The target is a TonB C-terminal domain-containing protein from Novosphingobium.

Target sequence: MLALGLILLQQAVATPPVVTAPPAPLLPPPQSAVETLPRGPRPRNGPAGWIQPGDYPALAVKNGESGTAGFTLTIDAKGKVTSCVIMATSGSAALDRATCDLLSARAAFDPALDGAGKPVASRYSNRTRWILPPPATLPQPGELIFHYVVETDGRQTECRVEKATGAMEARFKQIGEGCPAVRFREPFKDAQGNPVRRHVTLRQSLVVEP

Starting binder sequence: QTYRITARLIHTTDGGDDDDDDGGVKIYQVSEIDPPTKTLDDVKRKLRKAARAKGILSQFPFL

Predicted complex (target, then binder):
Amino acid sequence: MLALGLILLQQAVATPPVVTAPPAPLLPPPQSAVETLPRGPRPRNGPAGWIQPGDYPALAVKNGESGTAGFTLTIDAKGKVTSCVIMATSGSAALDRATCDLLSARAAFDPALDGAGKPVASRYSNRTRWILPPPATLPQPGELIFHYVVETDGRQTECRVEKATGAMEARFKQIGEGCPAVRFREPFKDAQGNPVRRHVTLRQSLVVEP
Amino acid sequence: QTYRITARLIHTTDGGDDDDDDGGVKIYQVSEIDPPTKTLDDVKRKLRKAARAKGILSQFPFL
């Protein structure tokens, strides 16, 4: 009898606290950073996003230049970059210039806080490692020989691929067979100006010359 | 290393000699000298832009 009551209470008692996670507090969440003052500036959207692979200067790629640029940013009390200096050259003037130009344009910070939590001007020093990208894969040369008819009303019909190689083969696979889209053009005309039906052979090539 | 990348189109019609009204052979070409490029799509995009600037983009149905 009491053991059955304990089993029933054990169902009720075994219920974990009804609050598995508190709802959002009625008060604002504690403001961060109060426990760790003073603190330096904090990157807001980087550093990973400030410089991207496509930013590699073309002259530096052409000349095979790589290296690590050491920089110092001056950051105002609003978290904006107000200056950039190269403290350790990458060995490339182009890479050093790109480092400061990009960081000045893109870097954003939560400003440094003093011991009272007041935003203050500060400096941020780091390094940008410029790793020469692998050589660009040159487009594979290719050829497409394509046949179609221009009807007297300008419709393109009877589309057929005779040959597709290299880059053109991949392009054709993406488009599919047949007439890729209904295309209209001005019909061919005879010497009297009357529309005539004509067969067209189109040879399109992509050529890469050193 | 600088490369020249050229899209060339040879448009041949049947049904006549080199008469402009009846057919013949027409050659369209656009080039880009700004290698290296990252992908074929990048090359095509640049070539389409150049062809558009020349007013000949419509001549390249697969560019």

All structures and outcomes described here are computed predictions that have not been checked by experiment.

The first variant carries Asp14Leu, which is predicted neither to help nor to hurt binding. In the starting design, this binder loop residue pairs its backbone with target His199, forms a further hydrogen bond to that residue's backbone and rests against it. Leucine keeps only the backbone pairing, suggesting that the aspartate side chain adds little. The starting design remains the baseline.

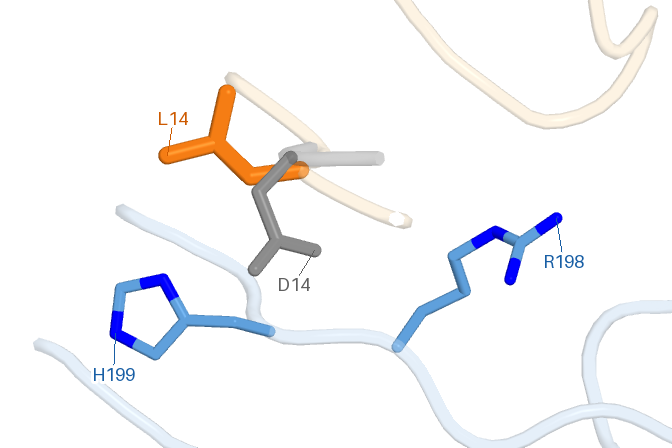
Asp14Leu is shown beside target Arg198 and His199, with the old side chain in gray, the new one in orange and target residues in blue. Throughout, dashed lines are the polar contacts of just the one model drawn; the text follows the consensus of the predictions, so the two can differ.

In the computational screen, Lys44Ile is predicted to strengthen binding greatly. Lys44, on the binder's helix, holds a positive charge close to target Arg171, whereas isoleucine packs against that arginine. The likely benefit is relief of repulsion, with a nonpolar side chain able to lie along the arginine's hydrocarbon stem. Binder Leu40 also gains contact with target Ala170, and binder Asp41 and the Leu63 backbone form hydrogen bonds to target Gln174 and Arg171, respectively, although binder Ile5 loses target Pro139. This variant becomes the baseline.

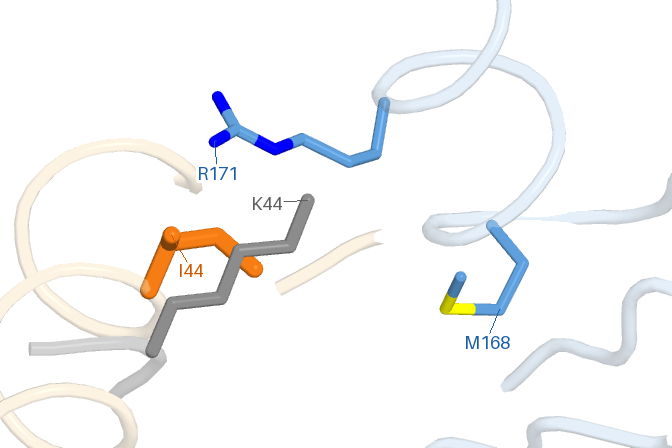
Lys44Ile is shown with target Met168 and Arg171.

Introducing Leu47His, Ser58Tyr and Pro61Ala together is expected to lower binding sharply. In the baseline, binder Leu47 grazes target Leu206 from the helix, while the binder loop residues Ser58 and Pro61 brush target Arg183 and rest on target Leu202, respectively. The variant cannot be placed reliably on the target, so its contacts are unknown. A more polar residue in the helix, added bulk in the loop or the loss of proline's rigidity could each contribute, but none can be singled out. The substitutions are discarded.

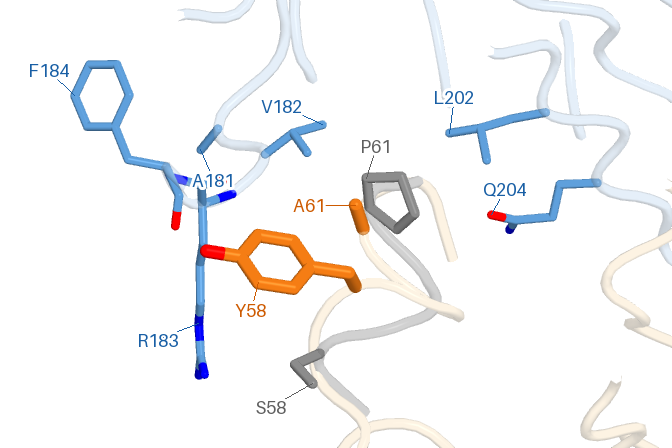
Ser58Tyr and Pro61Ala are laid onto the baseline pose, near target Ala181, Val182, Arg183, Phe184, Leu202 and Gln204.

In the presence of Ile5Val, His11Arg and Asp18Ala, modelled binding appears enhanced. On the binder's first strand, position 5 still lies against target Leu206, and position 11 against target Val200 and Leu202. The binder's loop changes more: Asp18 forms a salt bridge with target Arg198, whereas Ala18 rests on target Lys189 and pairs with its backbone. Nearby, binder Asp14 and Gly16 gain hydrogen bonds to target His199 and Arg198, respectively, and binder Asp17 meets target Phe188. The gain cannot be assigned to any one substitution, and all three enter the baseline.

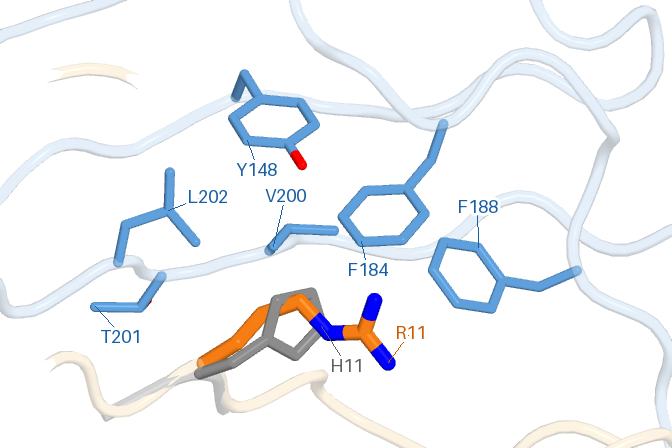
His11Arg is shown with target Tyr148, Phe184, Phe188, Val200, Thr201 and Leu202.

Predicted binding under Asp34Val is improved. Asp34, on the binder's second strand, has no lasting contact with the target, while valine lightly touches target Leu138. Binder Tyr3 also gains contact with target Glu209, and binder Asp14 loses its packing against target Arg198. A nonpolar side chain may suit the neighbourhood of a leucine better than a carboxylate does, although so light a contact is an incomplete explanation. The substitution is carried forward.

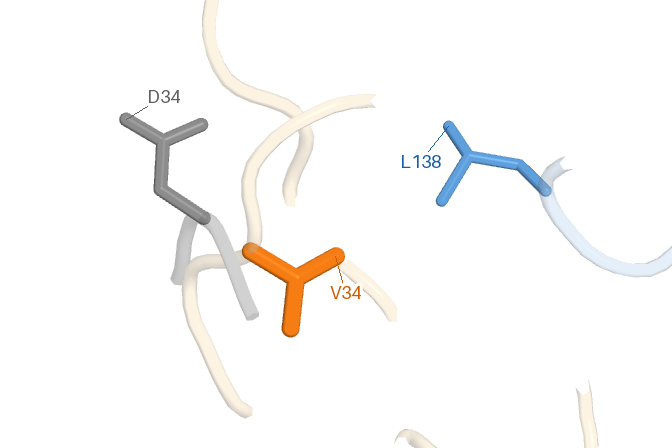
Asp34Val is shown with target Leu138.

Computationally, the binder carrying Arg11Asp binds comparably to the baseline. Arginine at this strand position lies across target Val200 and Leu202; aspartate keeps the latter contact and forms a salt bridge with target Arg185. The binder's loop also rearranges, with Asp20 and Asp22 replacing Gly16 and Asp17 as partners of target Arg198, Phe188 and Lys189. These exchanges may offset one another, and a positive charge at position 11 seems unnecessary. The baseline keeps Arg11.

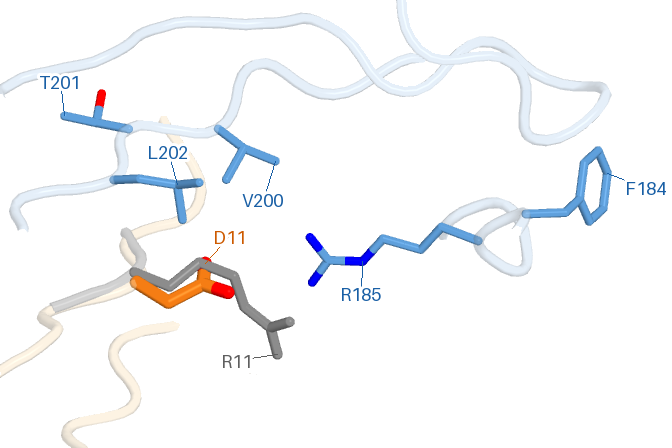
Arg11Asp is shown with target Phe184, Arg185, Val200, Thr201 and Leu202.

When Gln1Phe is evaluated, it neither helps nor hurts predicted binding. The binder's N-terminal glutamine only skims target Pro210, and phenylalanine finds no stable partner, while binder Val5 loses contact with target Val208. An aromatic ring probably offers little at a chain end where it does not settle against the target. Gln1 is retained.

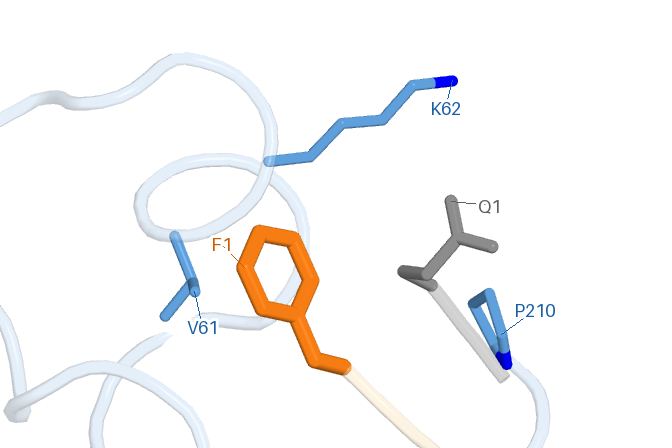
Gln1Phe is shown with target Val61, Lys62 and Pro210.

The screen predicts that Ile10Met leaves binding unchanged. Ile10, in the binder's first strand, both pairs with the backbone of target Arg203 and packs against it. Methionine preserves the pairing without the packing, and binder Asp14 regains contact with target Arg198. The backbone interaction may therefore matter more here than the shape of the side chain. The baseline stands.

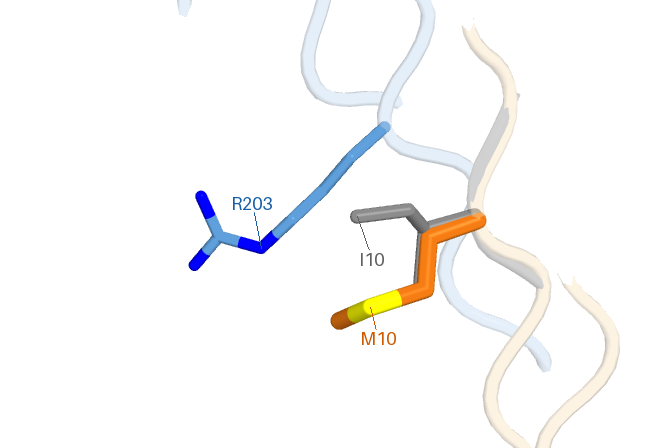
Ile10Met is shown with target Arg203.

Introducing Val5Leu is expected to leave binding intact. Binder Val5 touches both Leu206 and Val208 on the target strand, while leucine touches only Val208; binder Asp14 again picks up target Arg198. This hydrophobic patch seems to accept aliphatic side chains of somewhat different size and branching. Valine stays in the baseline.

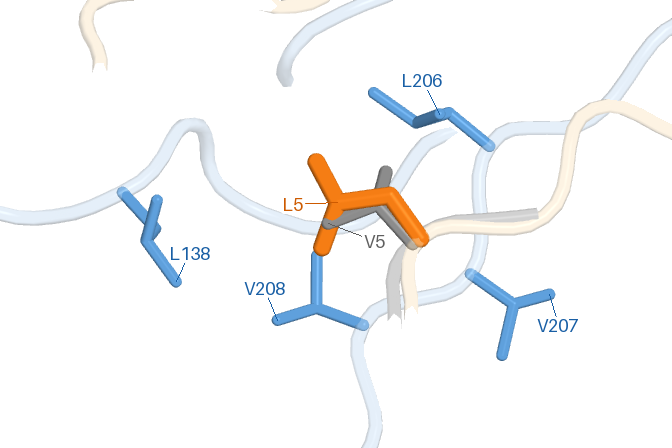
Val5Leu is shown with target Leu138, Leu206, Val207 and Val208.

With Ala7Gln present, computed binding appears unaffected. Ala7, in the binder's first strand, scarcely reaches target Ser205 and Leu206. Glutamine lies against target Gln204 and forms hydrogen bonds to it and to the Ser205 backbone. Elsewhere, binder Asp14 gains a backbone hydrogen bond to target Arg198, and binder Val5 loses target Leu206. The new bonds may do no more than repay the lost packing and the cost of removing polar groups from water. Ala7 is kept.

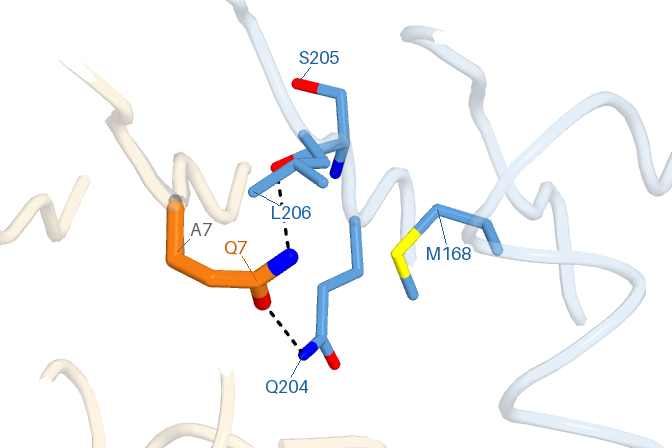
Ala7Gln is shown with target Met168, Gln204, Ser205 and Leu206.

Modelled binding under Ile44Val is preserved. Like isoleucine, valine at this helix position rests against target Arg171, although binder Val5 loses contact with target Leu206. The result fits the inference that the advantage over lysine comes from an uncharged, nonpolar side chain, with its exact size mattering less. The baseline retains Ile44.

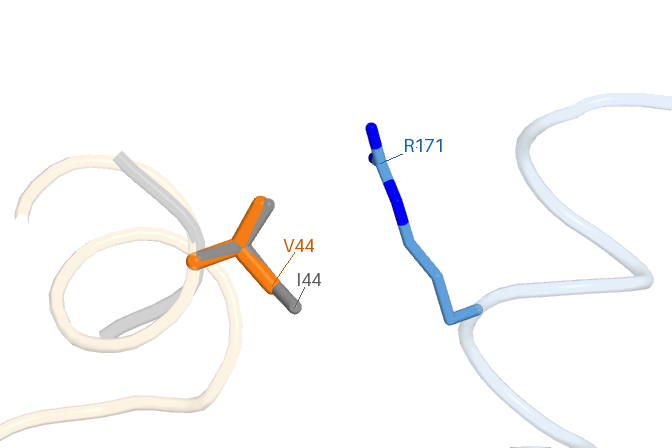
Ile44Val is shown with target Arg171.

By computation, the binder carrying Ala18Gly binds about as well as the baseline. Glycine gives up alanine's packing and backbone pairing with target Lys189, and binder Gly16 and Asp17 lose their contacts with target Arg198, Phe188 and Lys189. Meanwhile, binder Asp22 meets target Phe188, and binder Lys38 pairs with the backbone of target Leu138. The loop contacts that appeared alongside Ala18 thus seem replaceable. The substitution is not adopted.

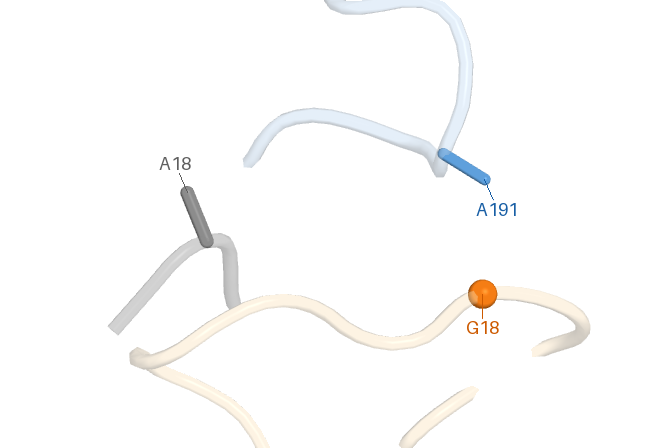
Ala18Gly is shown near target Ala191, with the baseline binder laid onto the variant's pose.

Evaluation of Leu40Met predicts neither a gain nor a loss in binding. From the binder's helix, leucine contacts target Pro139 and Ala170, whereas methionine lies along Ala167, Ala170 and Arg171 of the target helix. Binder Ile44 no longer packs against that arginine, and binder Lys38 gains a backbone hydrogen bond to target Thr137. The flexible methionine seems to redistribute the packing without improving it, and Leu40 remains.

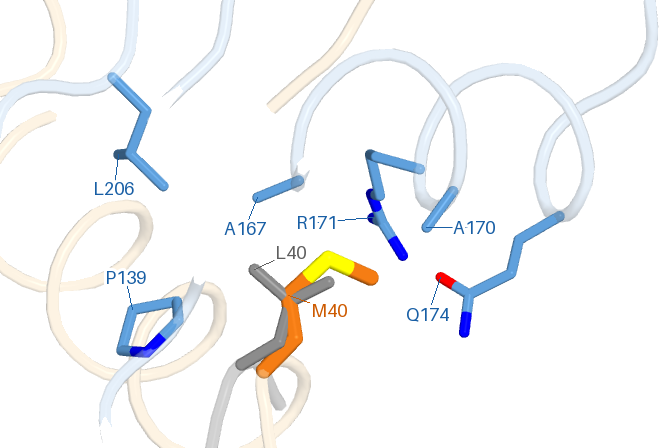
Leu40Met is shown with target Pro139, Ala167, Ala170, Arg171, Gln174 and Leu206.

In the screen, Asp17Met is predicted to leave binding much as it is. Asp17, in the binder's loop, rests on target Phe188 and forms a hydrogen bond to the backbone of target Lys189. Methionine holds no persistent contact, and the hydrogen bonds from binder Gly16 and Ala18 to target Arg198 and Lys189 also disappear. Tolerance of these losses suggests that this stretch of loop contributes little. The baseline keeps Asp17.

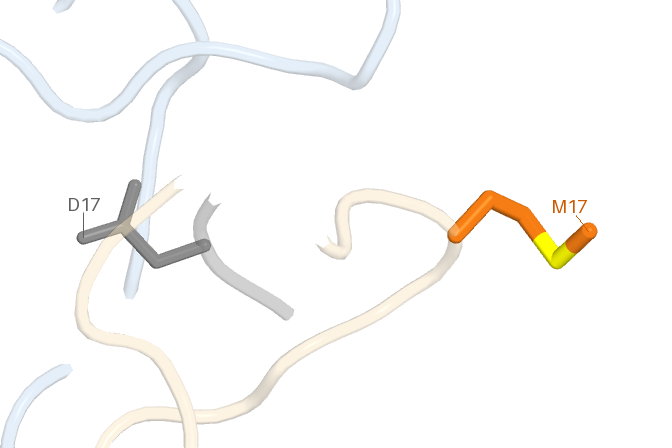
Asp17Met is shown with the baseline binder laid onto the variant's pose and no target residue close enough to draw.

Introducing Asp41Asn is expected to maintain binding. Both side chains form a hydrogen bond from the binder's helix to target Gln174, which suggests that this contact does not need a negative charge. Binder Lys38 also pairs with the backbone of target Leu138, and binder Pro61 reaches target Val182, without evident benefit. Asp41 is retained.

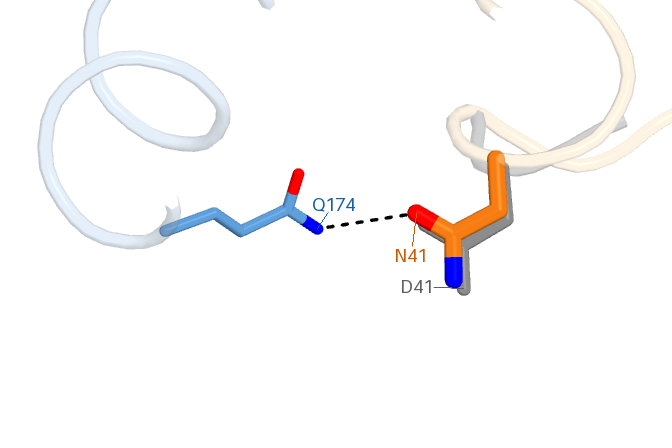
Asp41Asn is shown with target Gln174.

The best design overall carries Ile5Val, His11Arg, Asp18Ala, Asp34Val and Lys44Ile. It is predicted to bind far better than the starting design, and its interface is modelled with confidence.

Final binder sequence: QTYRVTARLIRTTDGGDADDDDGGVKIYQVSEIVPPTKTLDDVIRKLRKAARAKGILSQFPFL

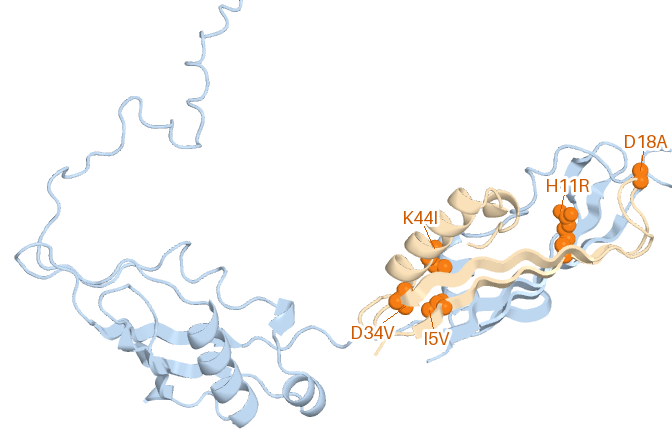
The final complex is shown with the target in pale blue, the binder in pale orange and side chains that differ from the start as orange spheres.

The predictions favor a binder that lays a strand along the target's own, with binder positions 4, 6, 8, 10, 12 and 14 pairing through their backbones with target Glu209, Val207, Ser205, Arg203, Thr201 and His199. Binder Tyr3, Leu9 and an aliphatic residue at position 5 cover the accompanying hydrophobic surface at target Leu138, Leu202, Leu206 and Val208. Binder Pro61 rests on target Pro180 and Leu202, and binder Phe62 sits among target Leu144, Phe146, Phe172 and Ile175, although no variant isolates the contribution of either.

On the binder's helix, the clearest predicted preference is for isoleucine or valine at position 44, facing target Arg171. Leucine or methionine suits position 40, and aspartate or asparagine at position 41 supplies the hydrogen bond to target Gln174. On the second strand, valine is favored over aspartate at position 34, near target Leu138. The predictions argue against lysine at binder position 44 and against combining Leu47His, Ser58Tyr and Pro61Ala. They show little return from added hydrogen bonds at position 7, or from single substitutions at the binder's N terminus and in the loop after its first strand.